Engineer: The target is a helix-hairpin-helix domain-containing DNA polymerase protein from Eubacteriales: MFPKAHAVAYVMMAWRIAWYKVFYPLEYYCAFFSIRASSFNYDTMCFGKETLENHMKNITMKPKDMQTGRESDTLKDMRIVQEMYARGFEFLPIDLKIAQDVNFQIIDGKIMPALSTIEGLGDKAATAILLATKDGAFLSKDDFKQRTKTSQTVIDKLSEYGILGDIPQSNQLSFI

The starting nanobody, numbered sequentially rather than by an antibody scheme, is: EVQLVESGGGLVQAGGSLRLSCVASGINVSRHPMAWYRQPPGNERDWVATIIAKKTNYADSVKGRFTVSRDNAKNTLYLQMNSLEPEDTATYYCWDYYSRIWGQGTLVTVSS

How does it sit?

Analyst: Every structure and outcome here is computed, not measured. The binder's Pro33, Ile52 and Tyr97 gather around target Phe47, the first two also touching Tyr161. In CDR1, Arg31 hydrogen-bonds to the target backbone at Gly162, Gly165 and Ile167. CDR3's Arg100 forms a salt bridge with target Glu90, while the framework meets target Glu50, Asn54 and Lys57.

Engineer: Take I27V/A53V/Y58H. In CDR2, Ala53 rests against target Glu160 and Tyr58 grazes Asn54, while CDR1's Ile27 grazes Asp166. Does this damage the interface?

Analyst: Yes, predicted binding suffers badly, and no reliable pose emerges. Branched valine may crowd Glu160, though any of the three mutations could be responsible.

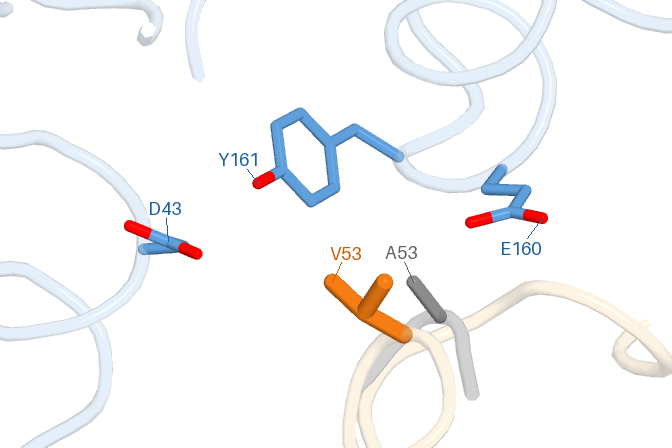
A53V near target Glu160 and Tyr161, with the old side chain gray, the new one orange and target residues blue. These views use one predicted model apiece and draw its polar contacts as dashes; the text counts only contacts that most of the models share.

Engineer: CDR1's Gly26 skims target Asp166, and Ile52 lies against Phe47 and Tyr161. Does G26Y/I52L enhance binding?

Analyst: No, it sharply reduces predicted binding, leaving no dependable pose. Leucine's different branching might fit those rings poorly, or tyrosine might be too bulky in glycine's place.

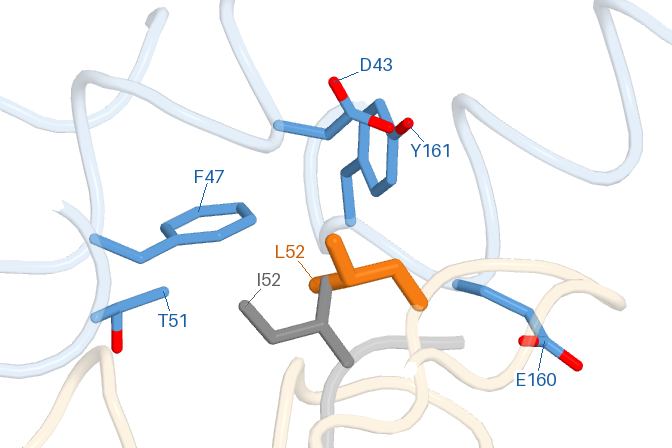
I52L near target Phe47 and Tyr161.

Engineer: R31S/T56I/R100K replaces Arg31, with its backbone bonds, and Arg100, paired with target Glu90. CDR2's Thr56 has no lasting contact. Does binding go down?

Analyst: Yes, steeply in the prediction, with no convincing placement. Serine lacks arginine's reach and lysine offers fewer hydrogen bonds, so two anchors may weaken together.

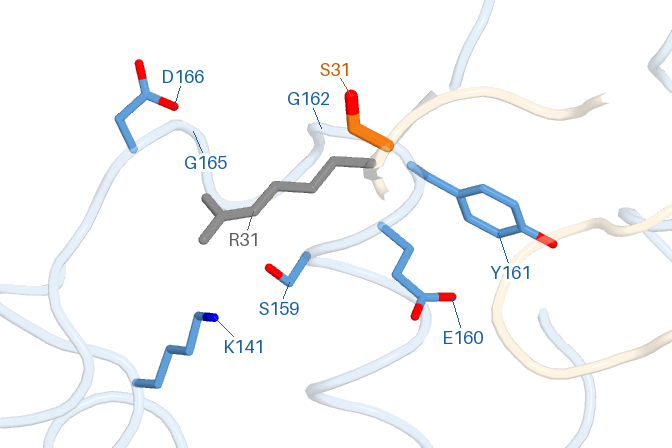
R31S near target Lys141, Gly162 and Gly165.

Engineer: R31T/R100L changes those same arginines. Is it a poorer binder than the working design?

Analyst: Yes, predicted to be far poorer, and its position is unresolved. Leucine cannot pair with target Glu90, and threonine probably cannot span the loop as Arg31 does.

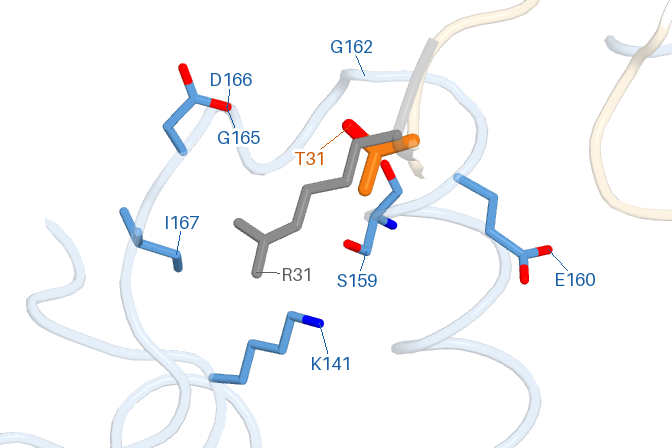
R31T laid onto the earlier pose, near target Gly162, Gly165 and Ile167.

Engineer: CDR1's Pro33 sits against target Phe47 and Tyr161, CDR2's Thr50 brushes Thr51, and Ala53 meets Glu160. What happens with P33L/T50R/A53S?

Analyst: Binding likely drops a long way, and no trustworthy pose remains. Leucine and arginine both add bulk, perhaps more than this surface accommodates.

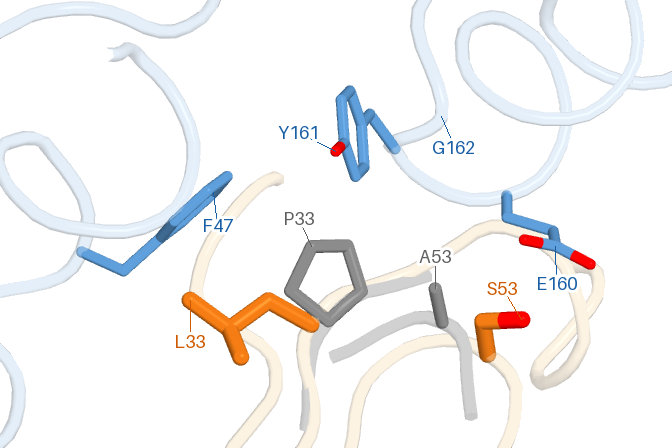
P33L/A53S laid onto the earlier pose, near target Phe47, Glu160 and Tyr161.

Engineer: CDR1's His32 grazes target Glu160 and Gly162. In CDR2, Lys55 brushes Asp43 and Asn57 hydrogen-bonds to Asn54. Briefly, H32R/K55V/N57H and binding?

Analyst: It improves predicted binding, and this becomes the working design. Arg32 forms a salt bridge with target Asp166 and a backbone bond with Glu160. His57 keeps the bond to Asn54 and adds packing against Thr51 and His55, while Val55 makes no stable contact. Complementary charge and a ring against the helix plausibly help, but their shares are unknown.

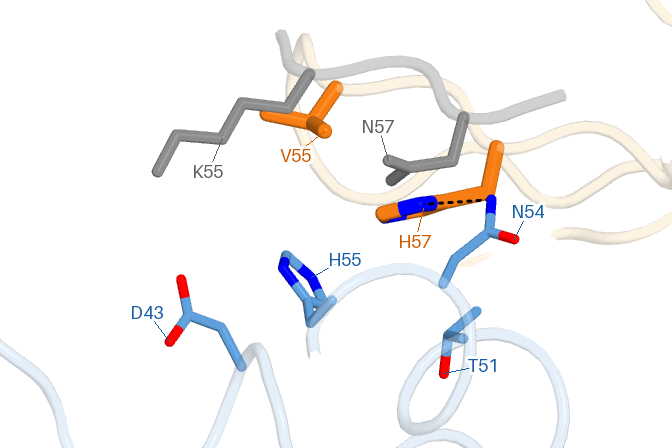
N57H/K55V near target Asp43, Thr51, Asn54 and His55.

Engineer: CDR1's Ser30 just reaches target Glu160, and Ile52 still covers Phe47 and Tyr161. Does S30L/I52A harm the interface?

Analyst: Yes, binding likely suffers greatly, with no credible pose. Alanine may leave a hollow beside the aromatic pair, although Leu30 could also interfere.

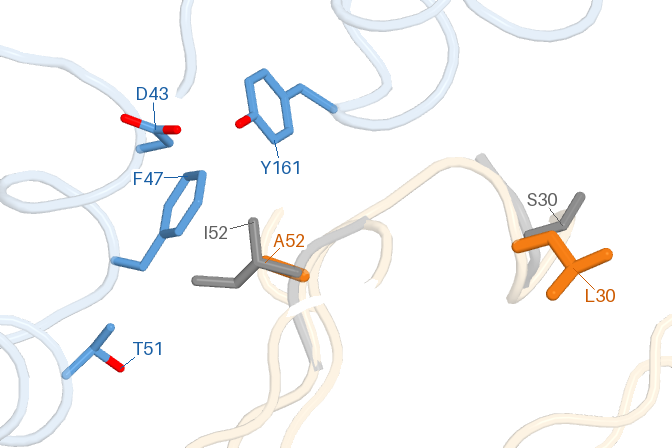
I52A/S30L near target Phe47 and Tyr161.

Engineer: His57 lies along target Thr51, Asn54 and His55, and Arg100 pairs with Glu90. Does H57D/R100N strengthen binding?

Analyst: No, predicted binding is much weaker and the placement uncertain. Asparagine gives up the salt bridge, and aspartate trades a ring for negative charge, possibly unwelcome near target Glu50.

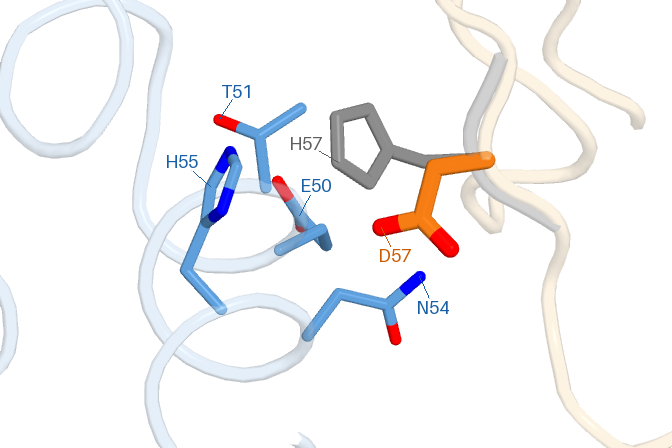
H57D laid onto the earlier pose, near target Glu50, Asn54 and His55.

Engineer: R32Y/I52R/H57E alters the partners of target Asp166, the aromatic pair and Asn54, respectively. Does binding fall?

Analyst: Yes, it is expected to fall heavily, and no clear pose survives. Tyrosine cannot make the salt bridge, and burying arginine's charge where isoleucine sat is probably costly.

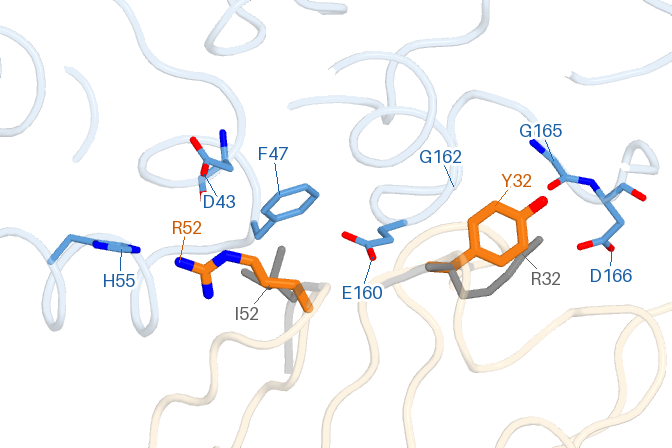
I52R/R32Y laid onto the earlier pose, near target Phe47, Glu160 and Asp166.

Engineer: Arg31 bonds to target Gly162 and Ile167. CDR3's Tyr97 presses on Phe47 and Pro93 and bonds to the Cys46 backbone. Is R31H/Y97L a poorer binder?

Analyst: Yes, much poorer as modelled, without a reliable pose. Leucine lacks tyrosine's ring and hydroxyl, and histidine may be too short to replace Arg31.

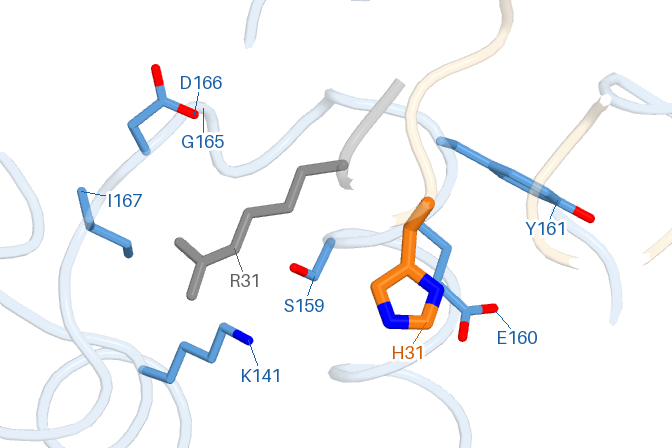
R31H laid onto the earlier pose, near target Lys141, Asp166 and Ile167.

Engineer: Arg31 holds that target backbone while Arg32 pairs with Asp166. What does R31N/R32S do?

Analyst: Binding likely plunges, and the binder finds no definite position. Losing two positive charges beside an acidic loop is a plausible cause.

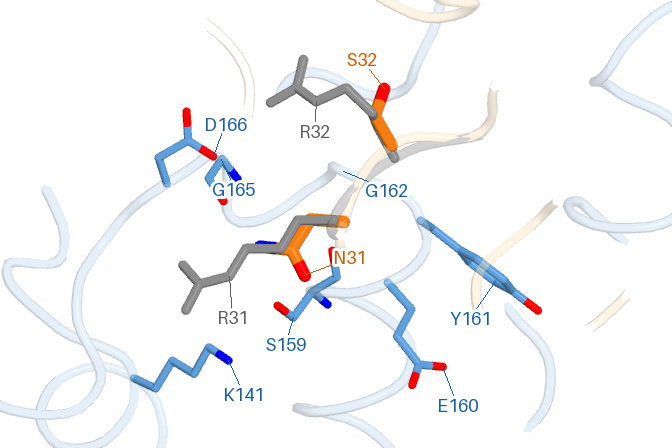
R31N/R32S laid onto the earlier pose, near target Glu160, Gly162 and Asp166.

Engineer: Gly26 now has no persistent contact, while Tyr97 meets target Cys46, Phe47 and Pro93. In short, G26S/Y97N and binding?

Analyst: It severely impairs predicted binding, leaving the pose in doubt. Small, polar asparagine probably cannot cover that hydrophobic patch, though serine could also disturb CDR1.

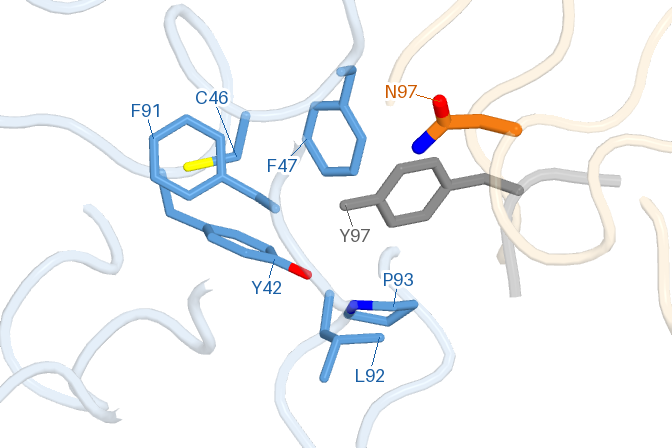
Y97N near target Cys46, Phe47 and Pro93.

Engineer: Ile27 grazes target Asp166, and Ala53 rests on Glu160. Does I27F/A53G damage the interface?

Analyst: No, it likely benefits binding, and both mutations join the working design. Phe27 and Gly53 only skim those same residues, and binder Thr50 stops packing against target Thr51. The contacts do not explain the gain, though glycine might let CDR2 settle more comfortably.

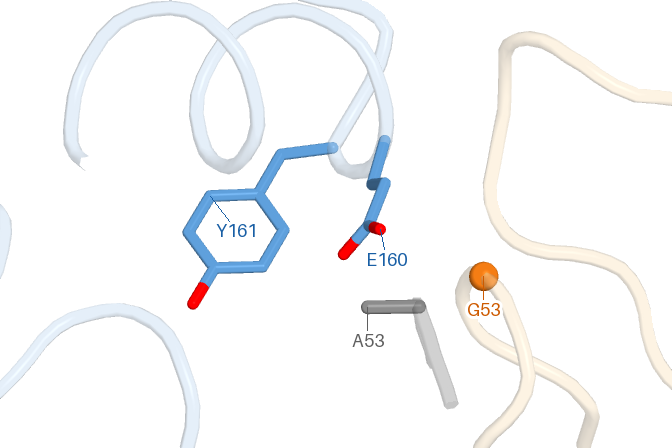
A53G near target Glu160 and Tyr161.

Engineer: Arg32 now only brushes target Glu160 and Gly162, while Tyr97 leans on Phe47 and bonds to its backbone. Does R32Y/Y97V enhance binding?

Analyst: No, it greatly reduces predicted binding, with no secure pose. Valine, like leucine and asparagine, cannot supply both a ring and a hydroxyl. Tyr32 may contribute too.

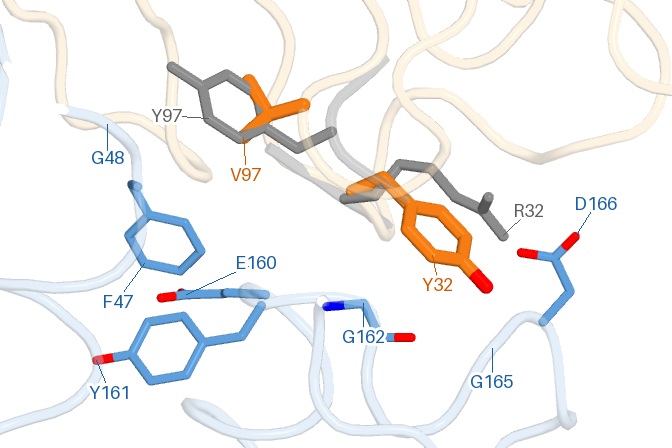
Y97V/R32Y laid onto the earlier pose, near target Phe47, Glu160 and Asp166.

Engineer: Arg31 bonds to target Ile167 near the like-charged Lys141, Arg32 brushes Glu160, and Arg100 pairs with Glu90. After R31K/R32H/R100K, does binding go down?

Analyst: Yes, predicted binding goes down, although a pose persists. Lys31 contacts target Gly162 and Gly165 and pairs with Asp166, His32 grazes Glu160, and Lys100 keeps the salt bridge. However, binder Pro33 loses target Tyr161, and binder Tyr98 loses Ile94 and Gly162. That lost contact may outweigh the new polar bonds.

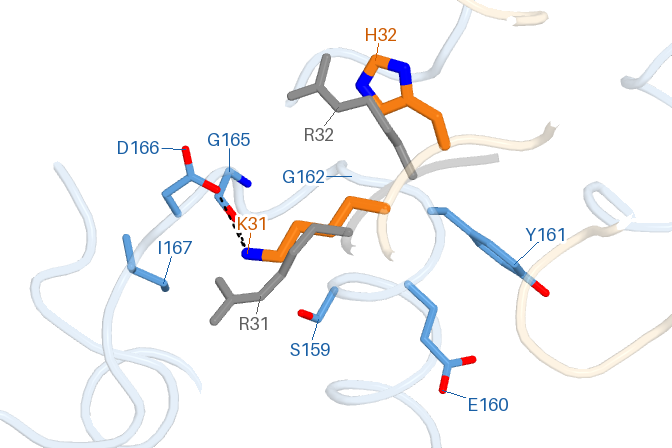
R31K/R32H near target Glu160, Gly165 and Asp166.

Engineer: Phe27 skims target Asp166, and Arg100 has its Glu90 bridge. Is F27I/R100K poorer than the working design?

Analyst: Yes, it is predicted to bind less well. Ile27 makes no lasting contact, and Lys100 hardly reaches Glu90. Binder Arg31 trades target Ile167 for Asp166, while binder Pro33 and Tyr98 again lose Tyr161 and Ile94, respectively. Lysine may hold this edge less dependably, but it never appears alone.

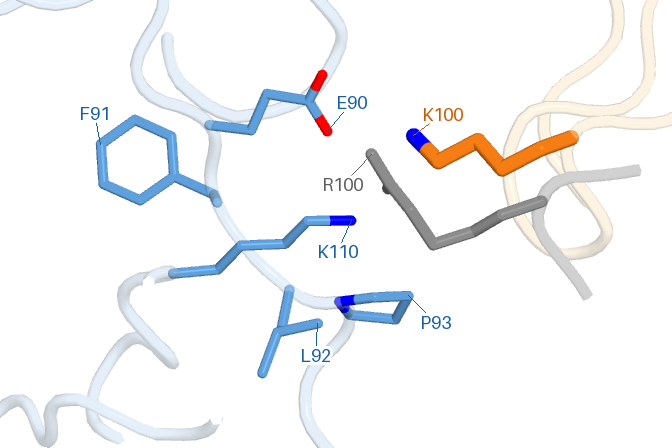
R100K near target Glu90 and Lys110.

Engineer: CDR1's Asn28 grazes target Asp166, and CDR3's Ser99 has no regular partner. What happens with N28D/S99N?

Analyst: Binding likely goes up, so both mutations are kept. Asp28 bonds through its backbone to target Asp166, while Asn99 stays out of steady contact. Binder Arg32 regains its Asp166 bridge, and binder Tyr37 and His57 bond to target Glu50 and Asn54, respectively. An acid beside an acid would ordinarily repel, so any benefit from Asp28 may come from positioning the loop.

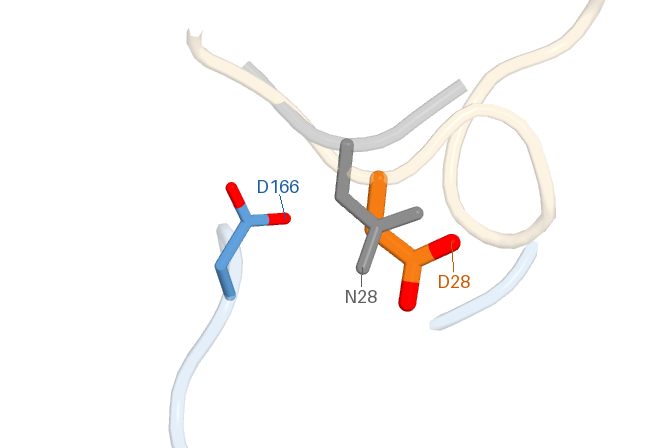
N28D near target Asp166.

Engineer: Which design is best overall?

Analyst: That last one, carrying I27F/N28D/H32R/A53G/K55V/N57H/S99N. Its predicted binding is far better than the starting design's, with moderate confidence in the interface.

Its sequence is: EVQLVESGGGLVQAGGSLRLSCVASGFDVSRRPMAWYRQPPGNERDWVATIIGKVTHYADSVKGRFTVSRDNAKNTLYLQMNSLEPEDTATYYCWDYYNRIWGQGTLVTVSS

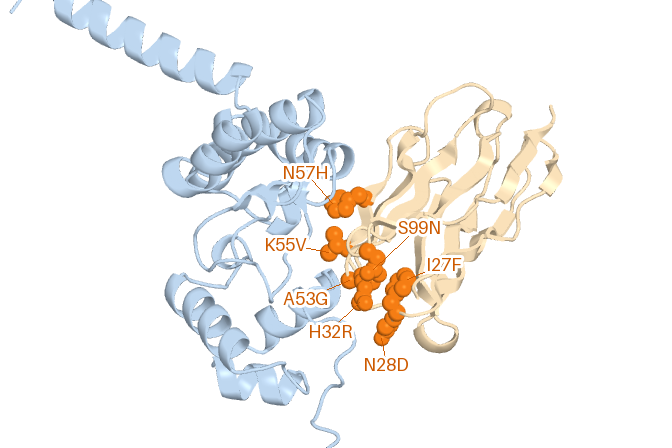
The final complex, with the target pale blue, the binder pale orange and side chains that differ from the start as orange spheres.

Engineer: What does this target want from a binder?

Analyst: The predictions favor close hydrophobic packing around target Phe47, Tyr161 and Pro93, supplied by binder Pro33, Ile52, Tyr97 and Tyr98, with both tyrosines also bonding to target backbone. Around that core, they favor arginines at binder positions 31 and 32 for the Asp166 loop and at 100 for Glu90. Binder His57 and the framework's Tyr37, Trp47 and Asp60 suit the helix running from target Glu50 to Lys57, and glycine is accommodated at binder position 53.

They disfavor designs that replace Ile52 or Tyr97, add bulk at binder positions 33 or 53, put an acid at 57, or exchange Arg31 or Arg100, even for lysine. Because mutations always come in groups, each of these preferences remains an inference.